# Design review: an antibody Fv against a Rhizoctonia solani DRBM protein

The target was a DRBM domain-containing protein from the fungus Rhizoctonia solani, possibly a single domain of it.

Target sequence: MSRQPDPVMTLNNILQRQGRTNALLWKETSAGPAHDPTWTVTAFIDRVEYGYGICTRKMDARQEAARKALEALMLVEMTDRL

The site spanned several β-strands, a loop and a neighbouring helix, offering both exposed backbone and nonpolar surface. The binder was an antibody Fv, numbered here sequentially along each chain.

Starting design: VH: EVQLVQSGAEVKKPGASVKVSCKASGYTFTPGTIHWVRQAPGQGLEWIGGIFTLLGNPFYRRKFQGRVTMTADTSTSTVYMELSSLRSEDTAVYYCARLKFGIIGFAYWGQGTLVTVSS VL: DVQVTQSPSSLSASVGDRVTITCRSSESLVEQQTGNLLSWYLHKPGKAPQLLIYEASNRLSGVPDRFSGSGSGTDFTLTISSLQPEDFATYYCQQLYVPPYTFGQGTKVEIK

All structures and binding effects described here were computed, and none was measured.

At the start, heavy Gly32 and Thr33 hydrogen-bonded to target Glu49, heavy Phe52 lay along that strand, and heavy Leu54 and Leu55 rested on the helix. The light chain mainly engaged the target strand from Trp26 to Thr29. Each variant was built on and compared with the reference, meaning the best design up to that point.

## 1. Heavy Gly32 to His, light Gln33 to Met

Together, these swaps were predicted to destabilize the complex. Heavy Gly32 had shared a backbone hydrogen bond with target Glu49, and light Gln33 had bonded to the backbone of target Trp26. No reliable pose emerged. Histidine may have crowded the first bond, and methionine's side chain could not supply the second.

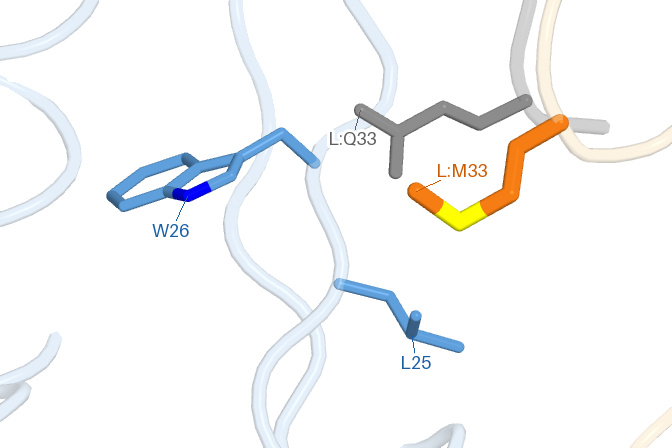
Light Gln33 to Met beside target Leu25 and Trp26, with the old side chain gray, the new one orange and target residues blue. In every panel, a dashed line is a polar contact in that particular model; a bond that most other predictions lack is treated as absent in the text.

## 2. Heavy Leu55 to Lys, heavy Gly102 to Asp

By the model, this variant was less likely to bind. Heavy Leu55 had rested against target Glu71 and Ala72, while heavy Gly102 grazed target Arg47. Partly burying two new charges may have been costly, but the pose was too uncertain to tell.

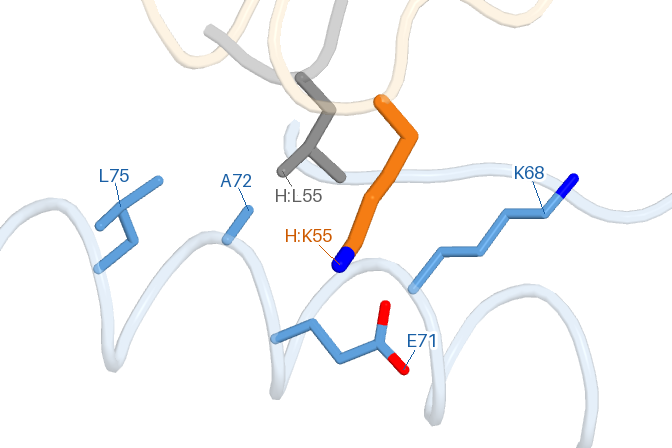
Heavy Leu55 to Lys near target Lys68, Glu71, Ala72 and Leu75.

## 3. Light Thr34 to Val

This single swap made binding less likely in the model. Light Thr34 had only brushed target Lys27, and valine replaced its hydroxyl with a methyl while adding no reach. The variant could not be placed confidently, and so faint a contact did not explain the loss.

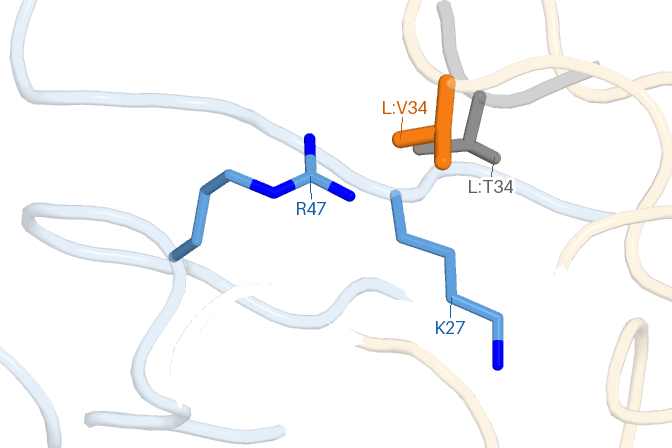
Light Thr34 to Val with target Lys27 and Arg47.

## 4. Light Glu31 to Asp, Gln33 to Asp and Val98 to Thr

The prediction for this trio was a less stable complex. Light Glu31 and Gln33 had hydrogen-bonded to the target backbone at Glu28 and Trp26, respectively, and light Val98 had touched target Thr29 and Ala31. The shorter aspartates may have failed to reach the strand, though there was no dependable pose and no swap was isolated.

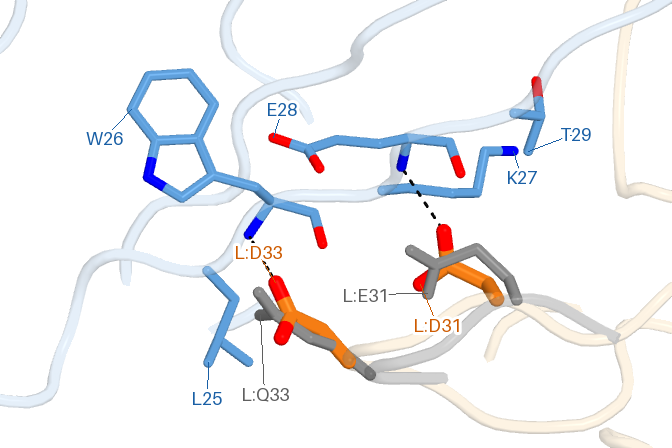
Light Glu31 to Asp and Gln33 to Asp along target Leu25 through Thr29.

## 5. Light Tyr97 to Arg

Arginine here was predicted to destabilize the complex. Light Tyr97 had lain against target Thr29 while its backbone bonded to target Lys27 and Thr29. The new arrangement was unresolved, but a flexible, positive side chain near a target lysine plausibly supported the loop less well than a ring.

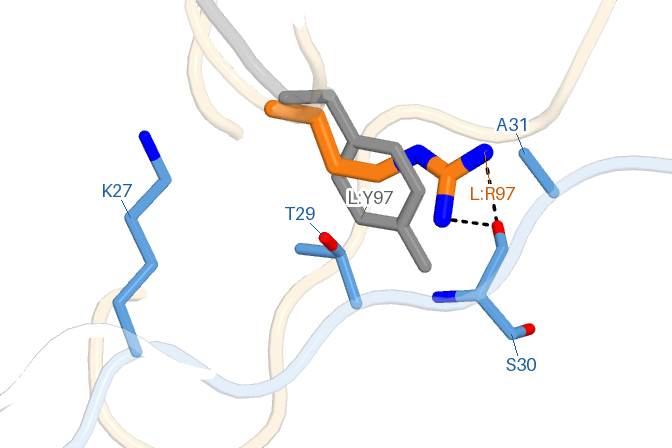
Light Tyr97 to Arg beside target Lys27, Thr29, Ser30 and Ala31.

## 6. Heavy Phe101 to Met, light Val98 to Thr

By the model, this variant was more likely to bind, and it became the reference. Heavy Met101 kept phenylalanine's contact with target Val48 and also reached target Arg47. Light Thr98 traded valine's packing for a hydrogen bond to target Thr40. Elsewhere, heavy Gly102 gained a backbone bond with target Arg47, and heavy Leu55 met target Lys68. Methionine's flexibility, threonine's hydroxyl or both could have helped.

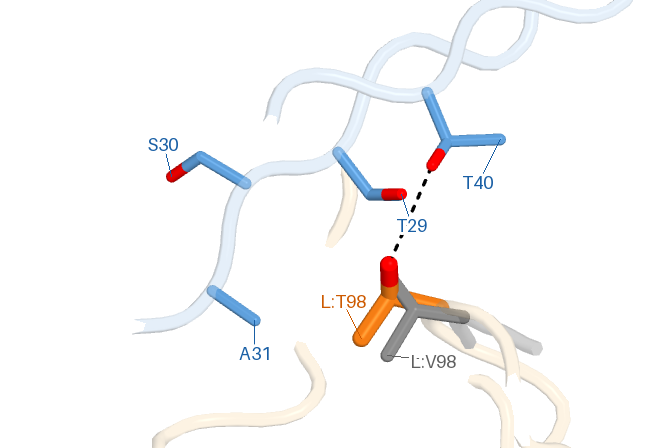
Light Val98 to Thr among target Thr29, Ser30, Ala31 and Thr40.

## 7. Heavy Phe59 to Tyr, light Tyr97 to Leu

This pair was predicted to destabilize the complex severely. Heavy Phe59 had leaned on target Tyr52, and light Tyr97 on target Thr29. No trustworthy pose resulted. As in variant 5, losing the light-chain ring may have mattered, although the added heavy-chain hydroxyl could also have contributed.

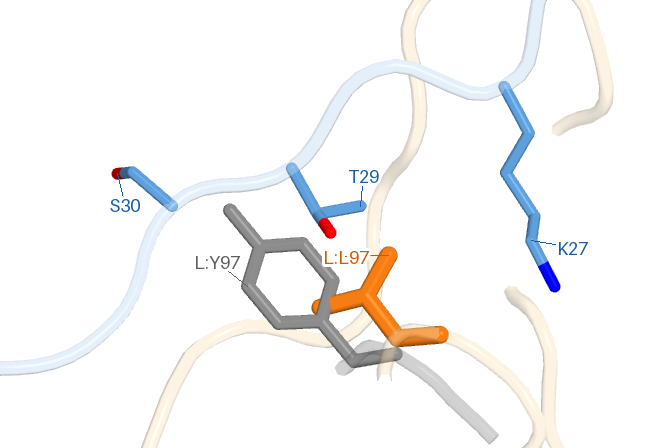
Light Tyr97 to Leu near target Lys27, Thr29 and Ser30.

## 8. Heavy Leu54 to Val, heavy Met101 to Asp, light Pro99 to Asn

These swaps were predicted to stabilize the complex, and all three entered the reference. Heavy Val54 retained leucine's contacts with target Ala72 and Leu75 and added Val76. Heavy Asp101 kept target Val48 but no longer packed against Arg47. Light Asn99 gave up proline's contact with target Thr40, while light Gln33 picked up target Leu25. A closer fit to the helix may have outweighed the losses.

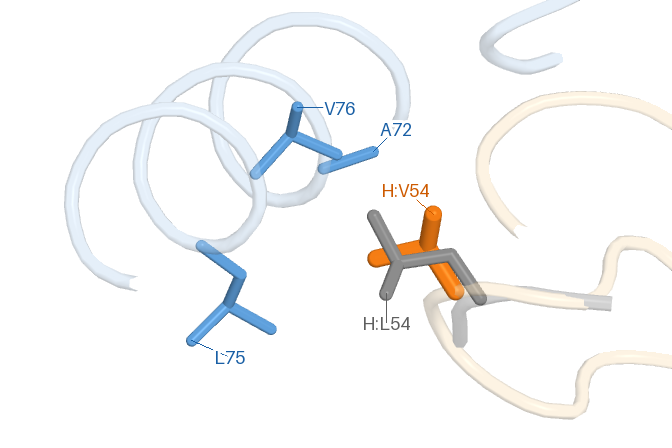
Heavy Leu54 to Val against target Ala72, Leu75 and Val76.

## 9. Heavy Val54 to Leu

Restoring leucine left the Fv less likely to bind, by the model. The contact with target Val76 disappeared, and heavy Pro31 lost target Val48. This reversal isolated one swap from variant 8 and suggested that compact, β-branched valine suited this nonpolar helix face better.

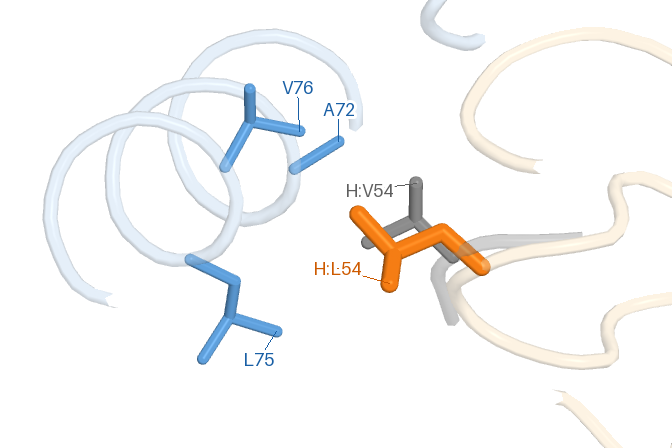
Heavy Val54 to Leu against target Ala72, Leu75 and Val76.

## 10. Light Thr34 to Val and Leu37 to Arg

The model rated this variant far less likely to bind. Light Leu37 had packed against target Lys27, while light Thr34 skimmed target Leu25 and Lys27. The pose was uncertain. Arginine may have repelled the lysine, adding to the penalty that valine alone carried in variant 3.

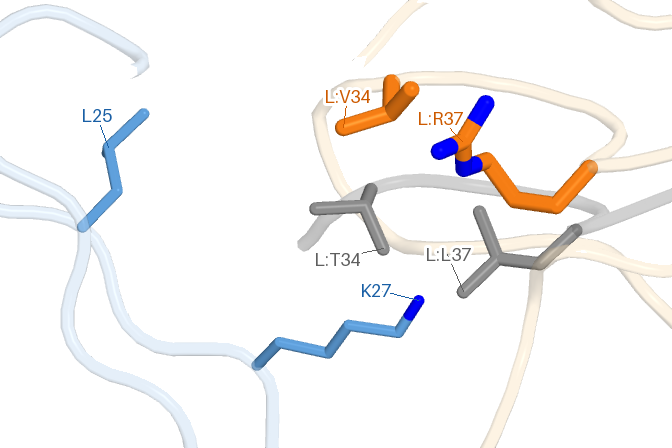
Light Leu37 to Arg and Thr34 to Val beside target Leu25 and Lys27.

## 11. Light Glu31 to Asn

A large destabilization was predicted for this swap. Light Glu31 had lain against target Lys27 and bonded to the backbone of target Glu28. Asparagine is shorter and neutral, so it may have sacrificed both reach and attraction to the lysine, though no firm pose confirmed this.

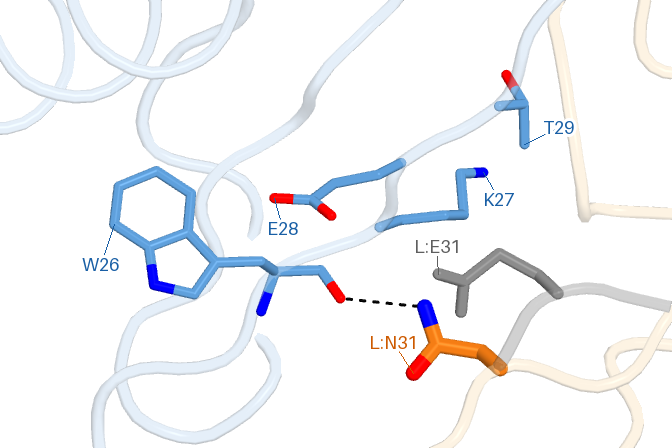
Light Glu31 to Asn along target Trp26 through Thr29.

## 12. Heavy Thr30 to Leu, heavy Thr33 to His, light Glu31 to Ser

With these swaps, binding became much less likely in the model. Heavy position 30 remained peripheral. Heavy His33 still touched target Glu49 but lacked threonine's hydrogen bond, and heavy Gly32 and Leu99 also lost their hold on that glutamate. Light Ser31 kept the bond to target Glu28 but not the packing against Lys27. New contacts elsewhere apparently could not offset disruption on both chains.

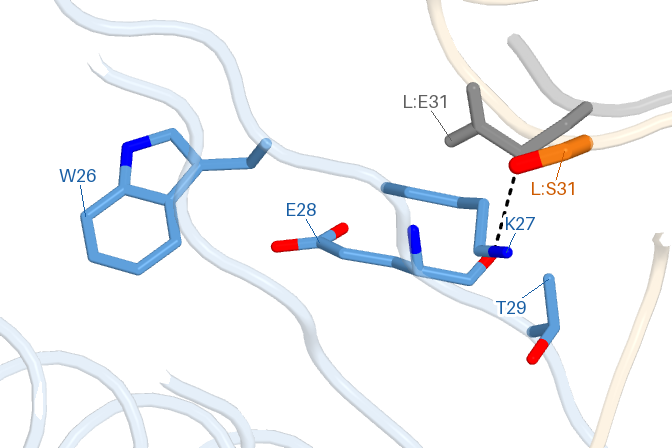
Light Glu31 to Ser along target Trp26 through Thr29.

## 13. Heavy Leu55 to Val

Valine here was predicted to destabilize the complex. It kept target Glu71 and Ala72 but fell short of Lys68. Heavy Val54 also lost target Val76, and light Gln33 lost target Leu25. Unlike its neighbour, this position seemed to need leucine's length.

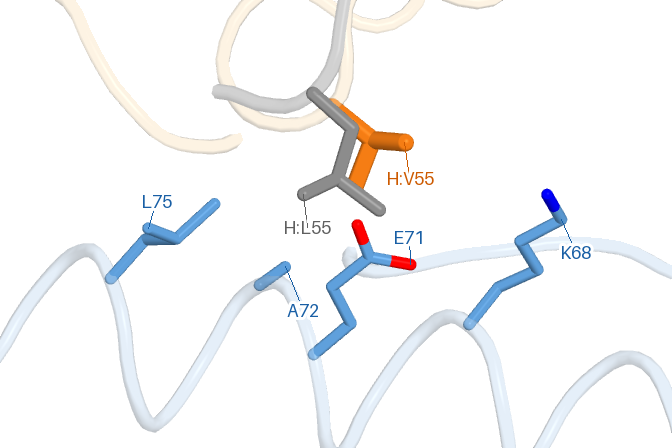
Heavy Leu55 to Val near target Lys68, Glu71, Ala72 and Leu75.

## 14. Heavy Gly102 to Ala

The alanine variant was less likely to bind, by the model. Heavy Ala102 touched target Phe44 but lost glycine's backbone bond with target Arg47, and heavy Asp101 shifted from target Val48 to Arg47. The added methyl may have pushed the loop into a less favorable shape.

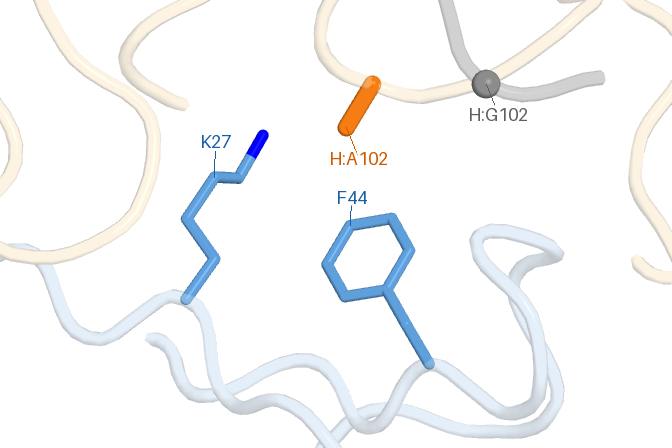
Heavy Gly102 to Ala near target Lys27 and Phe44, with the old binder laid onto the new pose.

## 15. Light Thr34 to Phe

Phenylalanine here was predicted to stabilize the complex and joined the reference. Where threonine had made only glancing contact, the ring settled against target Leu25, Lys27 and Phe44, and heavy Ile103 also reached the latter two. Covering this largely nonpolar patch seemingly outweighed lost contacts at heavy Leu99, Asp101 and Gly102, including the backbone bond to target Arg47. Valine's result in variant 3 suggested that hydrophobicity without reach was insufficient.

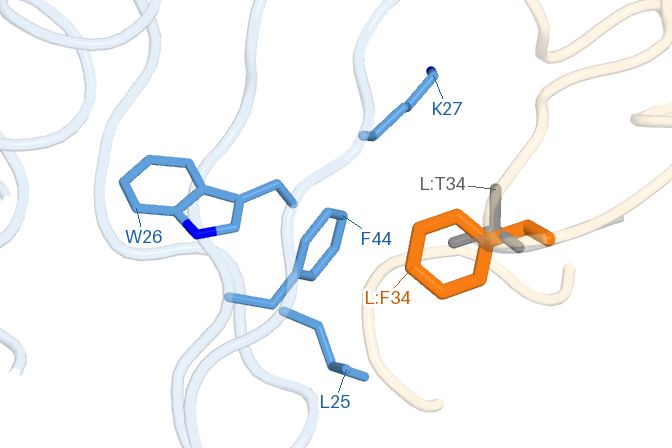
Light Thr34 to Phe among target Leu25, Trp26, Lys27 and Phe44.

## 16. Heavy Leu99 to Thr, light Tyr101 to Pro

The complex was predicted to be far less stable with this pair. Heavy Thr99 lost only a marginal contact with target Glu49, whereas light Pro101 removed tyrosine's hydrogen bond to target Lys27. Heavy Ile103 also left target Lys27 and Phe44, although contacts formed around target Arg47. Proline, which also constrains the backbone, seemed the likelier cause but was not tested alone.

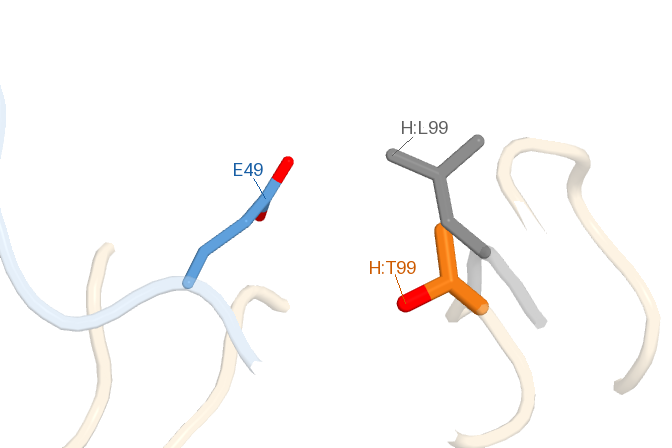
Heavy Leu99 to Thr beside target Glu49.

## The final design and what the target favored

Variant 15 ranked highest and was far more likely to bind than the start, by the model. It carried heavy Leu54 to Val and Phe101 to Asp, with light Thr34 to Phe, Val98 to Thr and Pro99 to Asn. Its confidently predicted interface included a salt bridge between heavy Asp101 and target Arg47.

Final design: VH: EVQLVQSGAEVKKPGASVKVSCKASGYTFTPGTIHWVRQAPGQGLEWIGGIFTVLGNPFYRRKFQGRVTMTADTSTSTVYMELSSLRSEDTAVYYCARLKDGIIGFAYWGQGTLVTVSS VL: DVQVTQSPSSLSASVGDRVTITCRSSESLVEQQFGNLLSWYLHKPGKAPQLLIYEASNRLSGVPDRFSGSGSGTDFTLTISSLQPEDFATYYCQQLYTNPYTFGQGTKVEIK

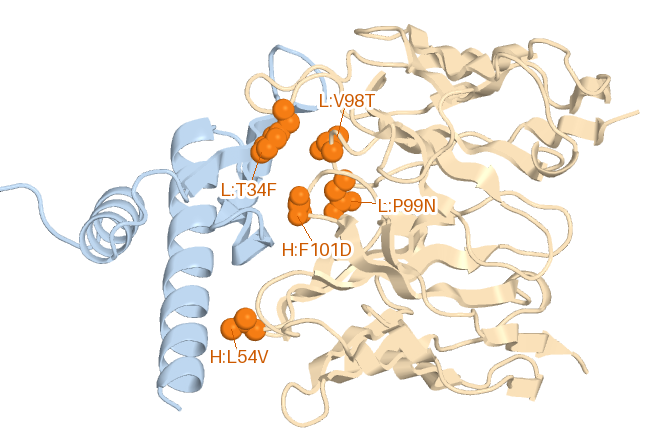
The whole final complex, with the target pale blue, the binder pale orange and side chains that differ from the start as orange spheres.

On the target helix, the predictions favored nonpolar side chains of particular lengths: valine at heavy 54 and leucine at heavy 55. Along the target strand from Glu49 to Tyr52, they favored designs that kept hydrogen bonds from heavy Gly32 and Thr33 and aromatic packing from heavy Phe52 and Phe59. Glycine was preferred to alanine at heavy 102.

Around target Lys27, they favored a long acidic side chain at light 31, leucine at light 37 and tyrosines at light 97 and 101. They also favored a large aromatic ring at light 34, covering target Leu25 and Phe44 with heavy Ile103 alongside. Single swaps argued against asparagine at light 31, valine at light 34 and arginine at light 97. Combined swaps argued, less conclusively, against histidine at heavy 32 or 33, positive charge at heavy 55 or light 37, and proline at light 101.